The target is a DUF4258 domain-containing protein from Moorella.

Target sequence: MILKSFSALRPLIFKVIPHAIERFRERVDPGMSDEQIADFLFEAWKEARPLGRYVKGGGRYAGRGVVFGVERRGGVTTVVTVHGREDEFIWNRQTFRRAAARGVLRWR

Starting minibinder: MSRRRRRSRVFVIIETEVARRGGRPLRVRFAIYEEDDKLVVRQLTGARVERVFKSSRSSLEELKRIAARALERVLEEDERRRR

Predicted structure:
Amino acid sequence: MILKSFSALRPLIFKVIPHAIERFRERVDPGMSDEQIADFLFEAWKEARPLGRYVKGGGRYAGRGVVFGVERRGGVTTVVTVHGREDEFIWNRQTFRRAAARGVLRWR
Amino acid sequence: MSRRRRRSRVFVIIETEVARRGGRPLRVRFAIYEEDDKLVVRQLTGARVERVFKSSRSSLEELKRIAARALERVLEEDERRRR
């Protein structure tokens, strides 16, 4: 088979920006290289599920135990940030919303 | 004065599957990232991919062309190995 146009293959184009890599190290695993983080987030995205409401063009997703922010634009999927480990994020978000209604915040 | 922090790079992952003659579809994944004023292309699955030097200005269309060229080389190498 001769490949003359990449567009005919419908490739998955996935981008990870420096901010997301830095947040991943800070909040998930400080020992991973940039390449390892990008590869991890790509695999996480393939099985990701939405976690709730988000602004236009973006959202929060969970995959492989990590919560991260994604923007989809022009056929490119971009991880723009990493919020942290899923178990800590979801628990803290639900607890935070209940506590915010009563003025009590718990954050790790 | 603290040491300079290592700069994290923008990483683009491109993954595709291609049909090949007489075999299972070949899944190929590339990482494309900037290093100084050039683009580095690495194959993350299977054999190594050559570095491609490009302008630091990258559009979506240019990334597609780079990926297509890299994929052609992967398919050529695959055919040679199967003979």

Every structure and binding outcome here comes from a computational prediction, not from a measurement.

The first candidate changes the binder's helix. With L75S in place, the modelled binder appears to underperform the starting design. Neither version settles into a reliable position on the target, so there are no contacts to explain the difference.

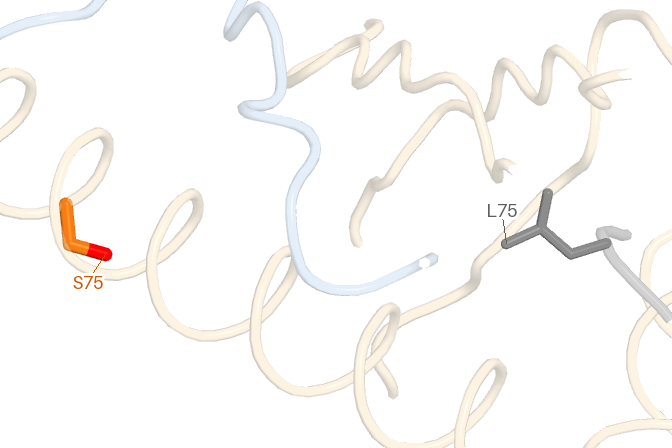
L75S, with the old binder laid onto the new pose and no target residue near enough to draw; close-ups show old side chains in gray, new ones in orange and target residues in blue. The close-ups each come from a single predicted structure, whose polar contacts are dashed; the text counts only contacts that most of the models share.

The E15K variant shows reduced predicted binding. This replacement reverses a charge on the binder's first strand, but how the proteins meet remains uncertain.

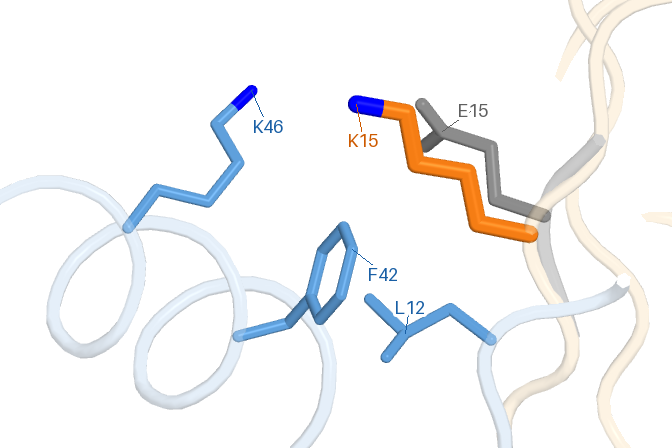
E15K with target residues L12, F42 and K46.

Grafting E15T onto the starting design is predicted to loosen its grip. Again there is no dependable pose to interpret, though neither a positive nor a neutral side chain has improved on glutamate here.

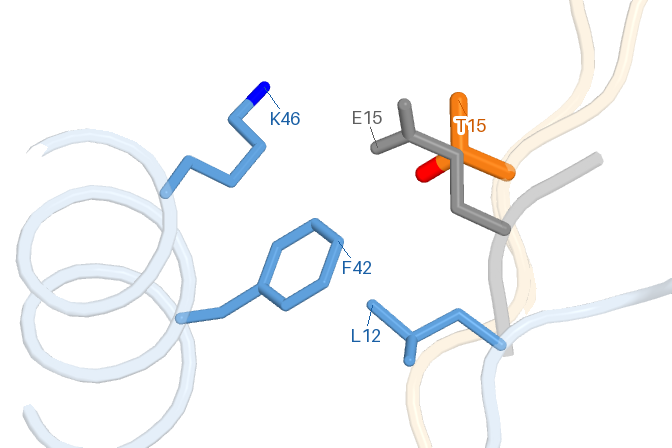
E15T with target residues L12, F42 and K46.

If I had to sum up the prediction for V10T, it'd be "far better". A well-defined complex emerges, with the new threonine, in the loop before the binder's first strand, resting against target K15. Threonine is about the size of valine but swaps a methyl for a hydroxyl, which may suit a partly exposed spot beside a lysine. That contact alone hardly explains so large a gain. This candidate becomes the current lead.

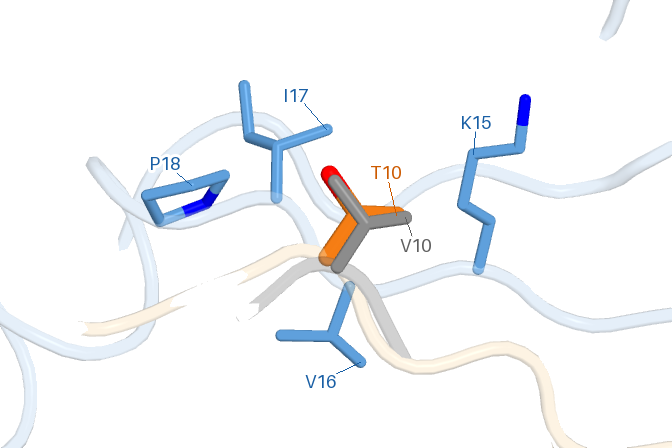
V10T with target residues K15, V16, I17 and P18.

If R29K were made, binding would be expected to improve. On the binder's second strand, arginine forms salt bridges with target D39 and E43 and leans on F42, but also sits near the positive K46. Lysine keeps the favorable contacts without that close approach. The relief plausibly outweighs a new pairing of like charges between binder E15 and target E43. R29K joins the current lead.

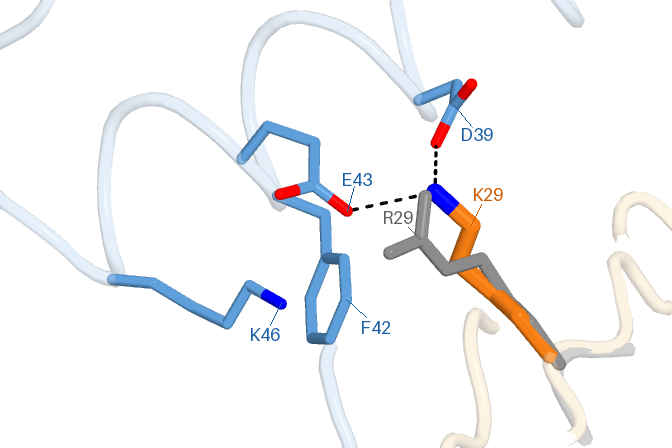
R29K with target residues D39, F42, E43 and K46.

With I13A, A67L and L71V in place, the binder is predicted to fall far short of the current lead, and its pose becomes uncertain. Before the change, binder I13 shares a backbone hydrogen bond with target F14 and nestles against F14, A38 and F42, while binder A67 and L71 touch target F6 from the helix. Shrinking two hydrophobic side chains and enlarging another could spoil both patches, but the blame can't be divided.

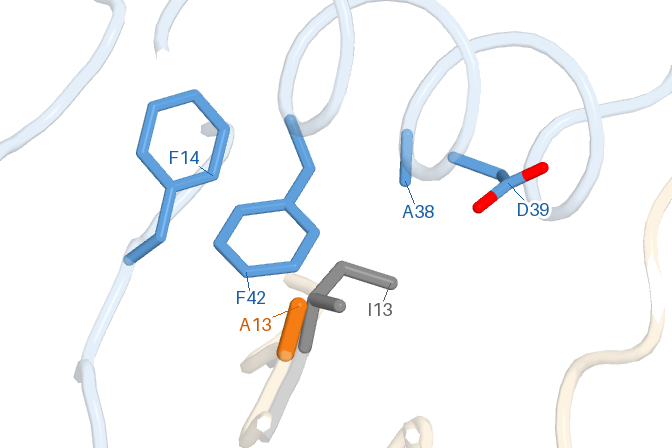
I13A with target residues F14, A38, D39 and F42.

The I14V variant shows reduced binding in the model. From the first strand, the binder's isoleucine lies against target F6 and I13, whereas valine only grazes those residues and L12. Being a carbon shorter, it probably leaves this hydrophobic patch underfilled.

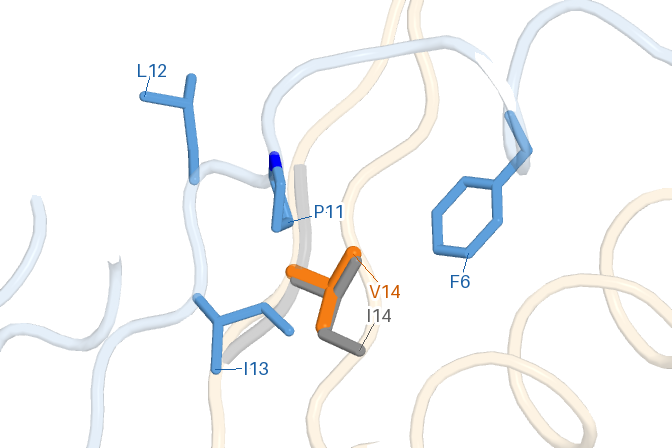
I14V with target residues F6, P11, L12 and I13.

Grafting R5F, L44A and E61M onto the current lead is predicted to loosen its grip considerably. Binder positions 5 and 61 make no lasting target contact before or after. L44, in a binder loop, lies against target E35 and D39, which alanine fails to reach, and binder R48 loses its salt bridge to E35. The missing leucine is a natural suspect, though it isn't tested alone.

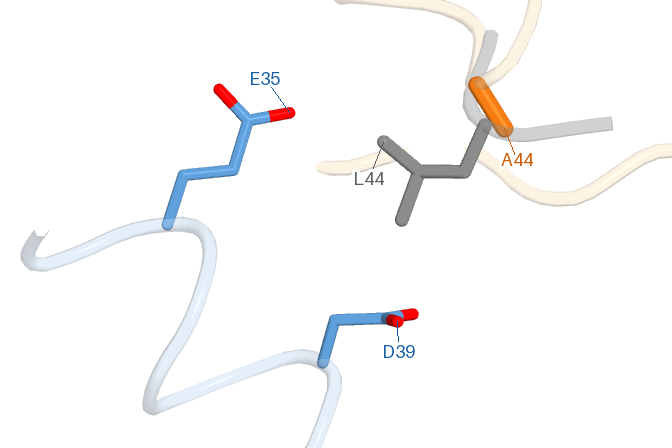
L44A with target residues E35 and D39.

In a word, the forecast for A68R is "worse". Arginine still touches target F6 from the binder's helix, as alanine does. Elsewhere, binder V12 loses target K15, binder I14 loses F6, and the salt bridge from binder R48 to E35 disappears. A long, charged side chain beside this aromatic ring may nudge the binder out of place.

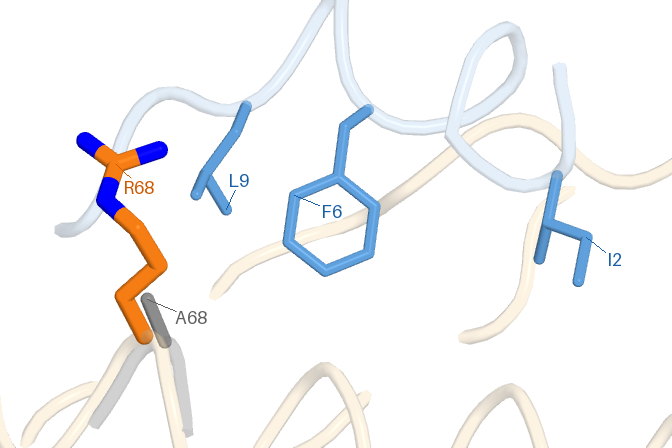
A68R with target residues I2, F6 and L9.

If I13V were made, binding would be expected to suffer. Valine keeps the backbone hydrogen bond to target F14 and the contacts with A38 and F42, but no longer packs against F14. Binder R42 and R48 also lose contacts with target E35. Isoleucine's extra carbon seems to help fill the space between the target's strand and helix.

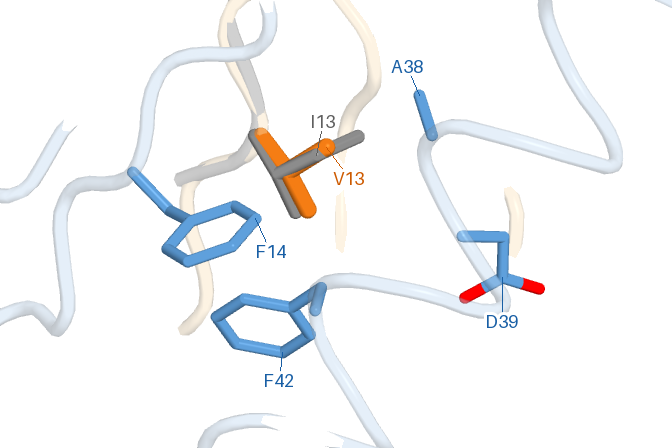
I13V with target residues F14, A38, D39 and F42.

With E72D in place, the binder is predicted to bind less well than the current lead. Neither acid holds a steady target contact, yet binder L60, L71 and R48 lose their contacts with target V76, F6 and E35, respectively. Aspartate is less comfortable in helices than glutamate, so the cost may come indirectly, through the binder's helix.

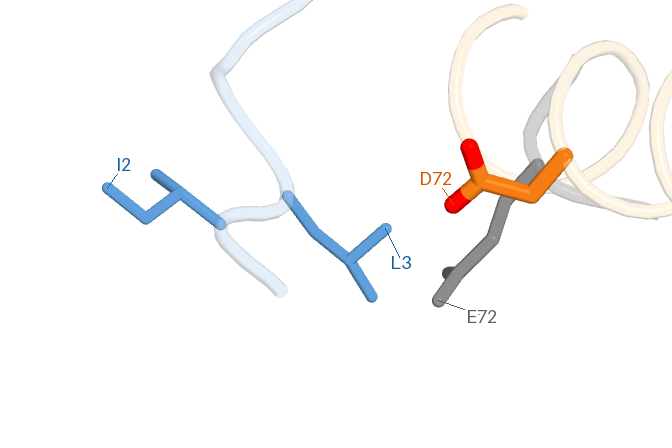
E72D with target residues I2 and L3.

The variant combining F11Y, E34R and E72Q shows improved predicted binding. On the first strand, tyrosine does what phenylalanine did, forming a backbone hydrogen bond with target V16 and lying against D34, E35 and A38. Binder position 34, on the second strand, has no steady target contact with either charge. Binder Q72 now brushes target M1 and L3, and binder T10's contact with K15, which had lapsed, returns. A hydroxyl and a more positive binder could suit the target's acidic helix, but no single replacement can claim the gain. All three go into the current lead.

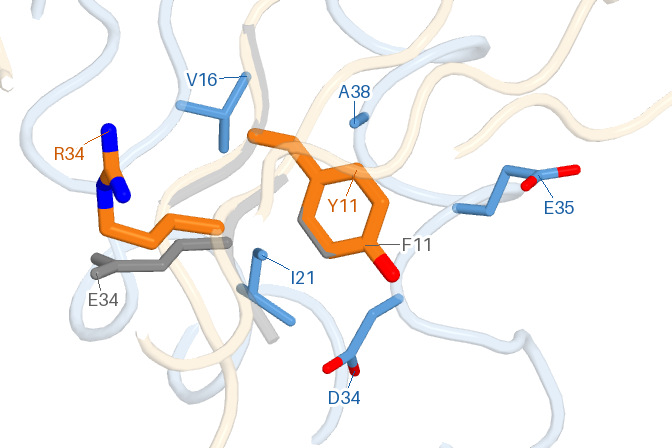
F11Y and E34R with target residues V16, I21, D34, E35 and A38.

Grafting A67V onto the current lead sharply loosens its modelled grip. Valine still touches target F6, and binder A31 gains a contact with E35. However, binder I14 loses target I13, and binder T16 loses both its hydrogen bond to the L9 backbone and its contact with P11. The likely problem is crowding, with a branched side chain in the helix prying the neighboring strand away from the target.

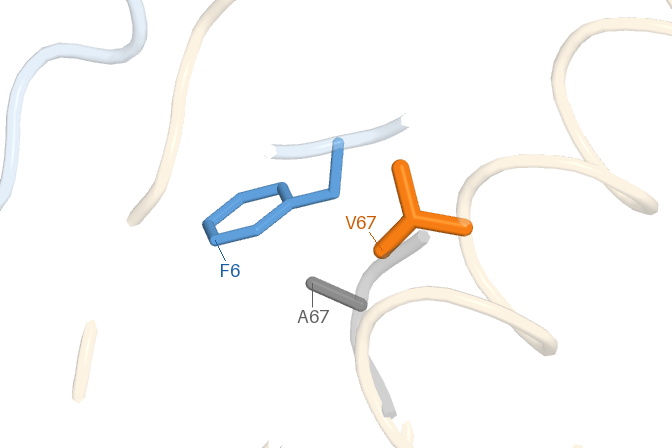
A67V with target residue F6.

My summary of the prediction for V12F, L60W and L71W is "much worse". On the binder's first strand, phenylalanine rests on target K15, where valine only skims I13, F14 and K15. On the helix, W60 keeps leucine's contacts with target I13 and V76, but W71 gives up L3 and F6. Binder I14 also loses target F6 and I13, and binder T16 its hydrogen bond to L9. Together, the large rings seem too bulky for this face, though any of them could be responsible.

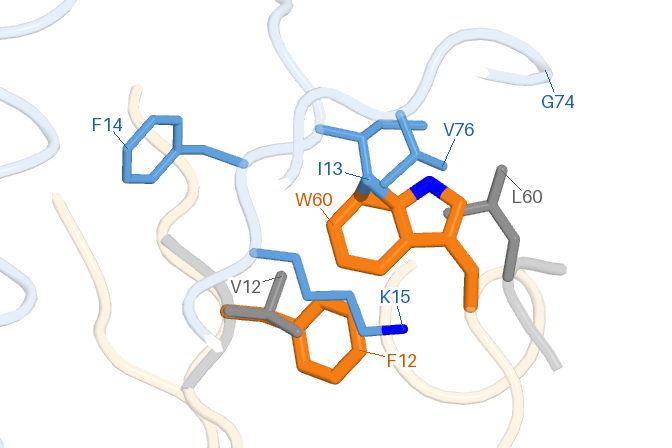
L60W and V12F with target residues I13, F14, K15, G74 and V76.

If R9V were made, binding would be expected to stay about the same. Either side chain in this binder loop makes only glancing contact with target V16, P18, I21 and D34, which may be why charge and size matter little. Binder T10 and L75 lose contact with target K15 and M1 at no clear cost. The current lead keeps its arginine.

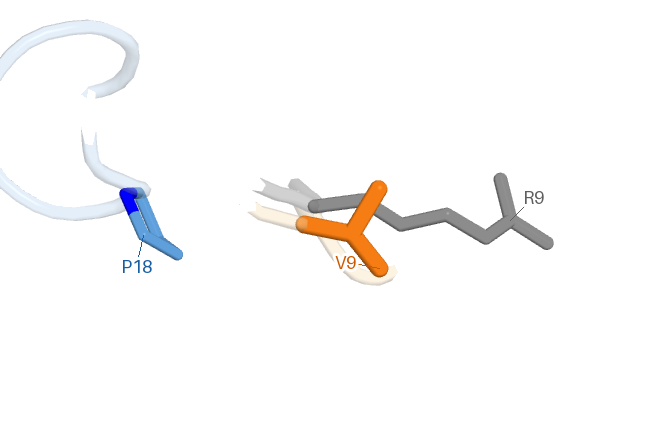
R9V with target residue P18.

With R5K, A31S and A67M in place, the modelled binder appears to underperform the current lead. Binder position 5 loses its faint contact with target R25, while S31, on the second strand, turns a light touch on target E35 into closer packing and a hydrogen bond. Methionine at 67 still meets target F6, but binder T16 lets go of L9 and P11. That echoes A67V and suggests crowding again, although the other replacements may contribute.

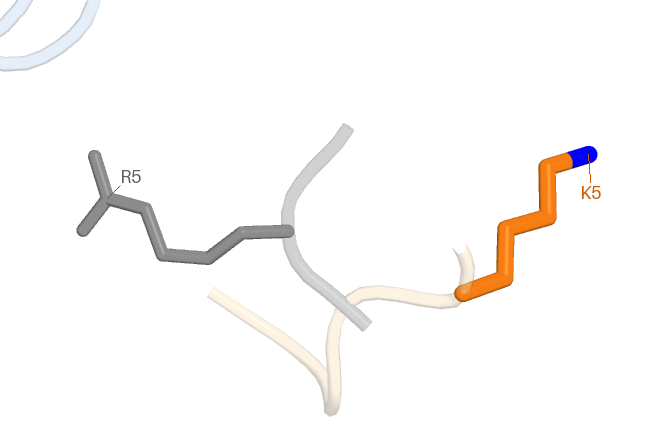
R5K, with the old binder laid onto the new pose and no target residue near enough to draw.

The best design overall carries V10T, F11Y, R29K, E34R and E72Q. It has a confidently modelled interface and is predicted to bind far better than the start.

Final minibinder: MSRRRRRSRTYVIIETEVARRGGRPLRVKFAIYREDDKLVVRQLTGARVERVFKSSRSSLEELKRIAARALQRVLEEDERRRR

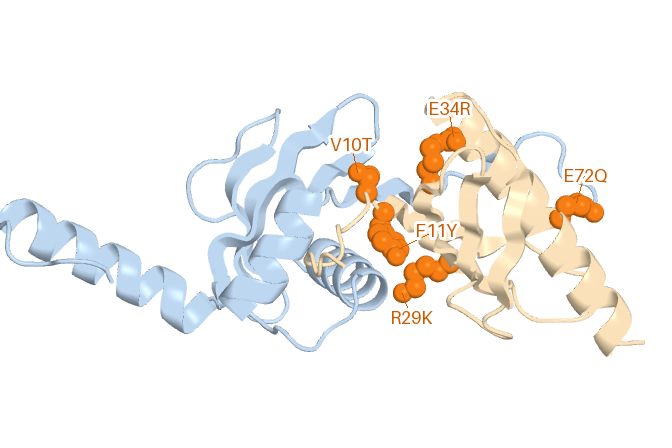
The final complex, with the target in pale blue, the binder in pale orange and the side chains that differ from the start as orange spheres.

The predictions favor a binder that pairs a strand with the target's own, using backbone hydrogen bonds from binder Y11, I13 and E15 to target V16, F14 and L12. Threonine is preferred over valine at binder position 10, and binder T16 secures the far end against target L9 and P11. Binder positions 13 and 14 both do better with isoleucine than with valine.

Along the target's acidic helix, the favored design sets an aromatic ring at binder position 11 and a leucine at 44. Binder K29 pairs with target D39 and E43 while staying clear of K46, and binder R42 and E15 pair with target E35 and K46, respectively.

On the other side, the binder's helix covers target F6 and its surroundings, with leucines at 60, 71 and 75 and small alanines at 67 and 68. The predictions argue against enlarging those alanines, loading this face with several big rings, trimming the strand's isoleucines or putting aspartate at binder position 72.